Side-chain requirements of a nanobody directed at chorismate mutase

An aspartate, exposed on a short loop between helices, is the most distinctive residue of the chorismate mutase site considered here. Further acidic residues lie nearby, alongside a small hydrophobic patch. The structures and binding effects described below, however plausible, are computed predictions and have not been measured.

Target sequence: MTATKLPADCETKDDVRAEIDRIDHALIELFAERHAYVTRMAEIKTDPHEAYVPARIEAIVAKVRERALALDLDEDQAELLWRTLIDWNINYEKGIITARTRKK

Starting nanobody: EVQLVESGGGLVQPGGSLRLSCAASGGTLSSNVVGWFRQAPGKEREFVAAIRPSKGSTAYADSVKGRFTISADNSKNTAYLQMNSLKPEDTAVYYCAKTEWGSYSDWGQGTLVTVSS

Residues are numbered sequentially along each chain, without an antibody numbering scheme. The target's loop comprises Asp72, Leu73 and Asp74, with Glu66, Leu69, Ala70 and Leu71 on the preceding helix and Glu75 and Asp76 on the following one; Pro7 and Ala8 lie close by. Every substitution is made in the binder, and each variant is compared with the baseline, the best design up to that point.

(1) R52K+A59I alters the binder's Arg52, in CDR2, which forms salt bridges with the target's Asp72 and Glu75, hydrogen-bonds to the Leu73 backbone and rests against Leu69. Its Ala59, also in CDR2, lies against the target's Glu66 and Leu69. The predicted effect is unfavorable for binding. No reliable pose emerges. Lysine keeps the charge but may not bridge these partners as a guanidinium group does, and isoleucine may crowd the helix.

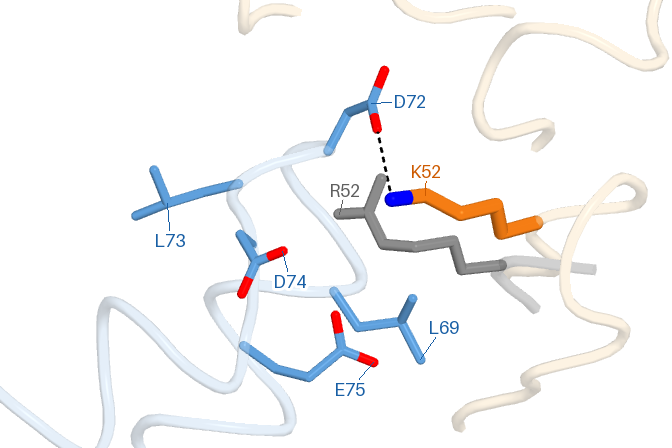
R52K beside the target's Leu69, Asp72, Leu73 and Glu75, with the old side chain gray, the new one orange and target residues blue. In every panel, a dashed line is a polar contact in that particular model; the discussion ignores those that don't recur across predictions.

(2) I51V shortens a CDR2 residue that only grazes the target's Leu69. With it, predicted binding holds steady. Valine is equally peripheral, so the missing carbon probably contributes little. The baseline keeps Ile51.

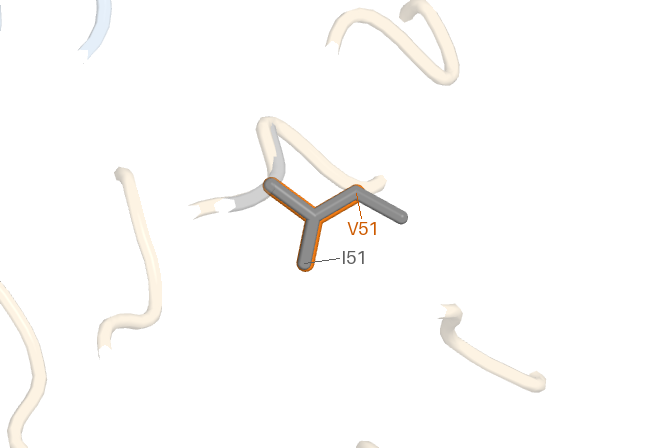
I51V, with no target residue near enough to be drawn.

(3) V33Y+A59E replaces Val33 in CDR1, which contacts the target's Leu69 and Asp72, together with Ala59. Against the baseline, the prediction gives the variant a large disadvantage. The complex cannot be placed with confidence. Tyrosine may be too bulky, or the new glutamate may be repelled by the target's Glu66.

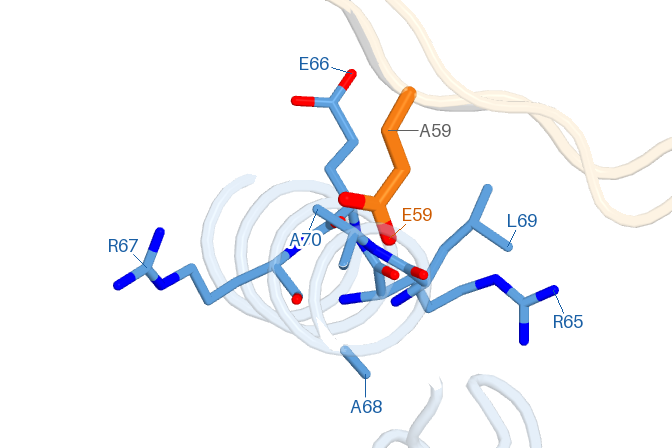
A59E laid onto the baseline pose, near the target's Glu66, Leu69 and Ala70.

(4) G102N adds a side chain in CDR3, where glycine brushes the target's Leu71 and Asp72. With it installed, the nanobody is expected to be an equivalent binder. Asn102 hydrogen-bonds to the Asp72 backbone, a gain perhaps offset by the cost of desolvating the amide. Gly102 stays.

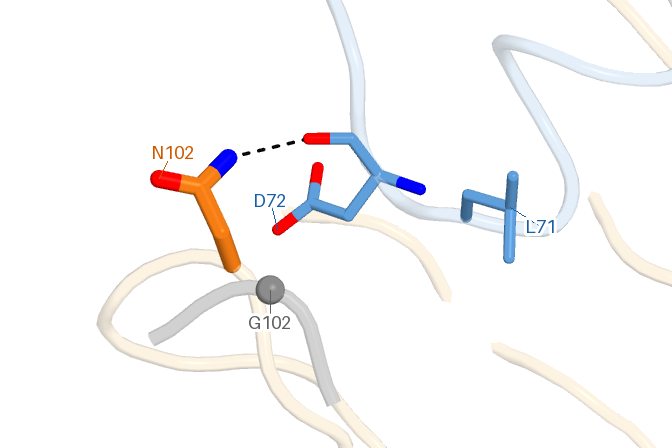
G102N beside the target's Leu71 and Asp72.

(5) S57Q lengthens Ser57 in CDR2, which sits against the target's Leu69 and Glu75 and hydrogen-bonds to the latter. The computed verdict is a loss. No dependable pose is found. Glutamine can also donate hydrogen bonds, but its flexible chain may be poorly placed for so near a partner.

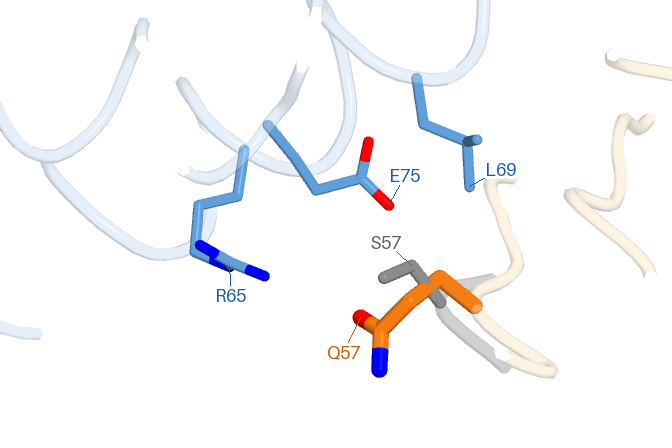
S57Q beside the target's Arg65, Leu69 and Glu75.

(6) N32G+S57H changes the same serine and removes the side chain of Asn32 in CDR1, which is marginal to the target's Asp72. Taken together, the substitutions are predicted to favor binding, and both enter the baseline. His57 lies against Glu75 and keeps the hydrogen bond, while Gly32 remains marginal. Position 57 and Val33 both lose contact with Leu69. A rigid ring may present its donor well, or glycine may relax CDR1; the contributions cannot be separated.

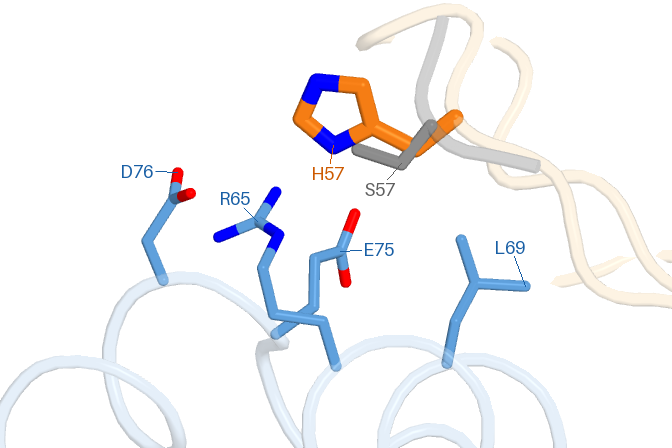
S57H beside the target's Leu69, Glu75 and Asp76.

(7) A59Y puts an aromatic ring in place of the methyl group facing the target's Glu66 and Leu69. The predicted effect on binding is unfavorable. The pose becomes uncertain. This substitution is made alone, and it suggests limited room against the helix, consistent with the earlier isoleucine and glutamate variants.

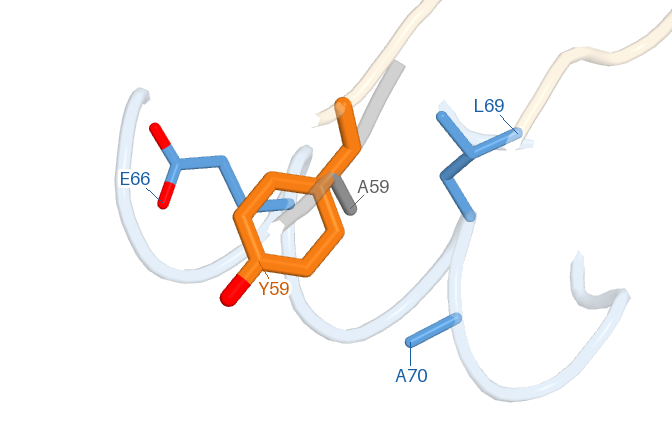
A59Y beside the target's Glu66, Leu69 and Ala70.

(8) G32S+T99I alters the peripheral Gly32 and, in CDR3, Thr99, which both contacts and hydrogen-bonds to the target's Asp72. With this pair, predicted binding weakens sharply. No trustworthy arrangement results. Isoleucine lacks the hydroxyl and could bury the carboxylate without a replacement donor, although Ser32 may share responsibility.

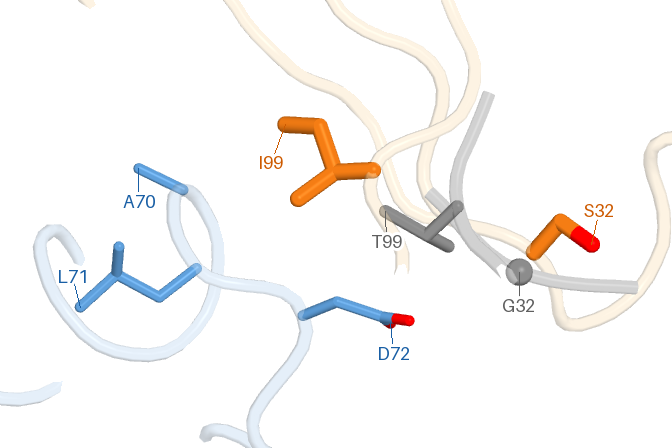
T99I and G32S, with the target's Ala70, Leu71 and Asp72.

(9) A50V enlarges a CDR2 residue that scarcely reaches the target's Leu69 and Ala70. In the computed comparison, the advantage goes to the variant, which becomes the baseline. Val50 now nestles against both residues, although Ala59 loses its contact with Leu69. The added methyl groups probably fill a gap over this hydrophobic patch.

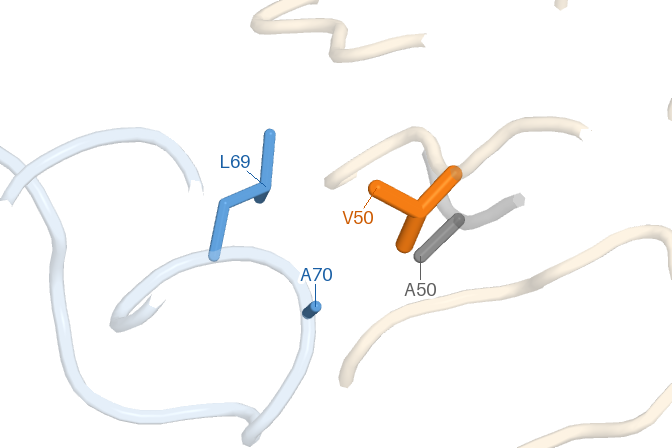
A50V beside the target's Leu69 and Ala70.

(10) I51Q+R52G changes Ile51, at the fringe of the target's Leu69, and Arg52, the partner of its Asp72, Leu73 and Glu75. With both installed, the nanobody is expected to be a far inferior binder. Its placement is unresolved. Removing arginine's charge and hydrogen bonds is the likely cause, though a polar residue at 51 could also unsettle the fold.

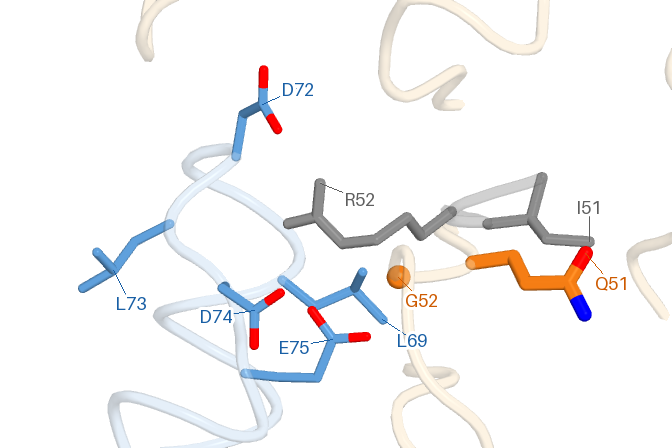
R52G and I51Q laid onto the baseline pose, near the target's Leu69, Asp72, Leu73 and Glu75.

(11) R52Y+K55R replaces Arg52 along with Lys55 in CDR2, which forms salt bridges with the target's Asp74 and Asp76. The computed verdict is a heavy loss. There is no credible pose to inspect. Position 55 stays positive, so suspicion falls mainly on the uncharged tyrosine, although neither substitution is isolated.

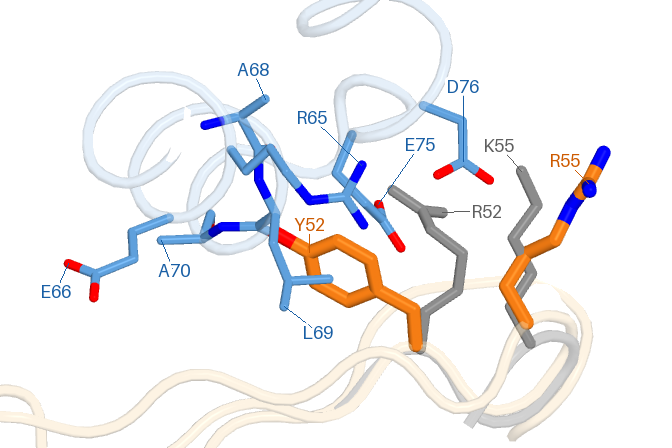
R52Y and K55R laid onto the baseline pose, with the target's Leu69, Glu75 and Asp76 among the residues drawn.

(12) G32L introduces a large hydrophobic side chain where glycine just skirts the target's Asp72. Taken on its own, it is predicted to disfavor binding strongly. Leu32 makes no persistent contact with the target, so the contacts do not explain the result. A distortion of CDR1 is one possibility.

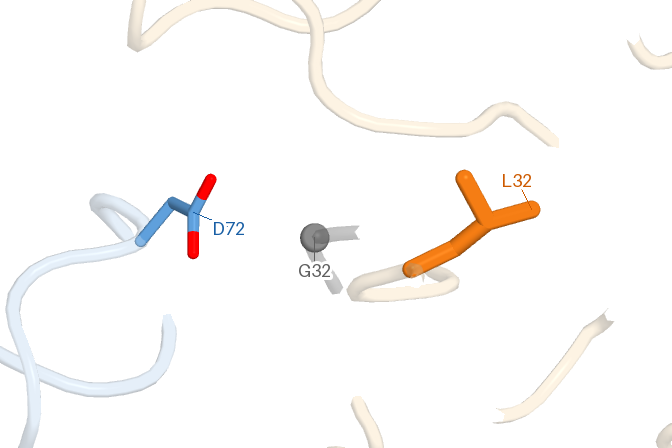
G32L with the target's Asp72.

(13) V33A+G102L trims Val33, which rests on the target's Asp72, and enlarges Gly102, at the edge of Leu71 and Asp72. The predicted effect is strongly unfavorable for binding. The model settles on no clear pose. Alanine may leave a cavity, or leucine may intrude on a polar backbone that accommodated asparagine.

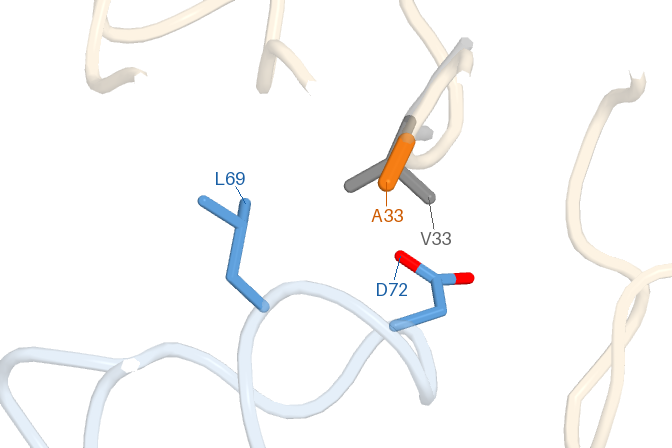
V33A beside the target's Leu69 and Asp72.

(14) H57T+G102S exchanges His57, hydrogen-bonded to the target's Glu75, and again gives Gly102 a side chain. With the pair, predicted binding is essentially unchanged, and neither is retained. Thr57 keeps the bond to Glu75 and regains Leu69, while Ser102 hydrogen-bonds to the Asp72 backbone. Both may be neutral, or their effects may cancel.

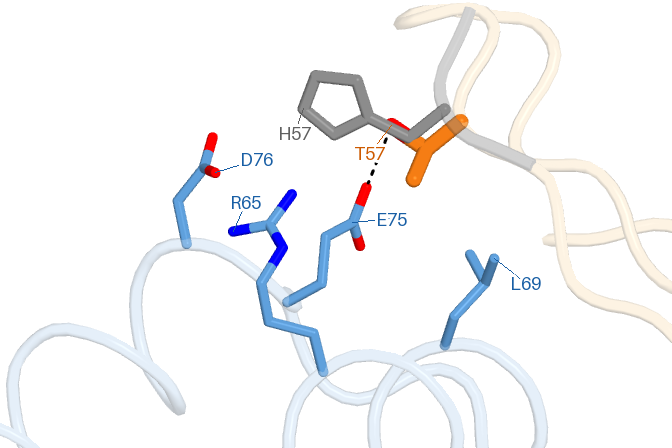
H57T beside the target's Leu69, Glu75 and Asp76.

(15) V50I+W101F modifies Val50, against the target's Leu69 and Ala70, and Trp101 in CDR3, which now covers Pro7 and Ala8. Here the computed advantage lies with the baseline. Both new residues keep the same partners, but the binder's Tyr104 loses its hydrogen bond to the Ala70 backbone. Either a bulkier Ile50 or a smaller ring at 101 might shift CDR3 enough to break it.

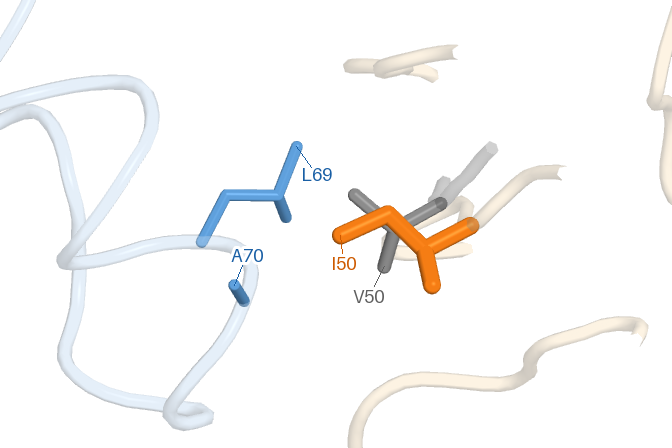
V50I beside the target's Leu69 and Ala70.

(16) W101Y+G102S changes Trp101, over the target's Pro7 and Ala8, and the neighboring Gly102, which hardly meets Leu71 and Asp72. With both installed, the nanobody is expected to be a superior binder, and it becomes the baseline. Tyr101 preserves the aromatic contact, while Ser102 lies against Asp72 and hydrogen-bonds to its backbone. A closer fit of CDR3 is plausible, but serine brought no net gain alongside H57T, and neither substitution can be credited alone.

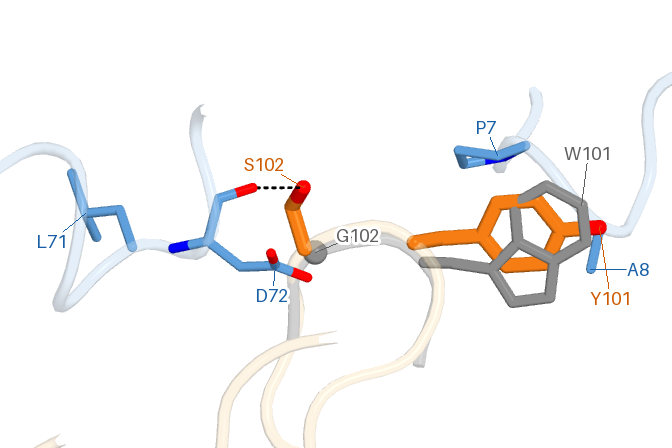
W101Y and G102S beside the target's Pro7, Ala8, Leu71 and Asp72.

The best design overall carries N32G+A50V+S57H+W101Y+G102S. It is predicted to bind far better than the starting nanobody, although confidence in its modelled interface is only moderate.

Final sequence: EVQLVESGGGLVQPGGSLRLSCAASGGTLSSGVVGWFRQAPGKEREFVAVIRPSKGHTAYADSVKGRFTISADNSKNTAYLQMNSLKPEDTAVYYCAKTEYSSYSDWGQGTLVTVSS

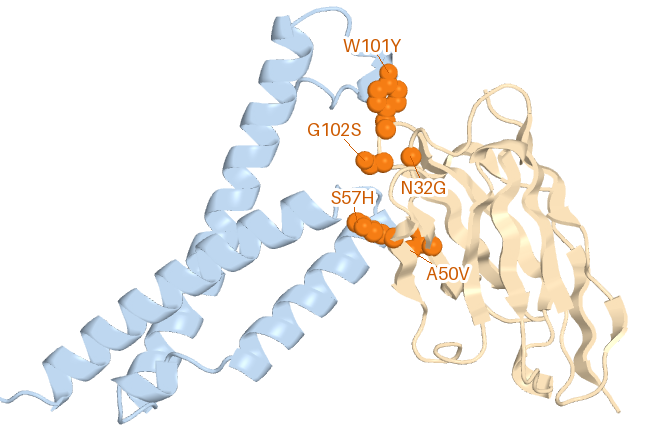
The final complex, with the target pale blue, the binder pale orange and the side chains that differ from the start shown as orange spheres.

The predictions favor a binder that meets this acidic site with positive charges and hydrogen-bond donors. The binder's Arg52 spans the target's Asp72 and Glu75, Lys55 pairs with Asp74 and Asp76, and framework Lys65 pairs with Glu66. Thr99 and Ser102 offer small hydroxyl-bearing side chains to Asp72, which Val33 flanks, while position 57 suits a compact or rigid donor to Glu75, such as histidine. On the hydrophobic side, the models favor valine at 50 over the target's Leu69 and Ala70, supported by the binder's Phe47 and Tyr104, and an aromatic residue at 101 over Pro7 and Ala8, with tyrosine in the best combination.

The predictions argue against leucine at 32, glutamine at 57 and enlargement of Ala59. Replacing Arg52, Val33 or Thr99 also appears risky, although those changes are seen only in combination with others.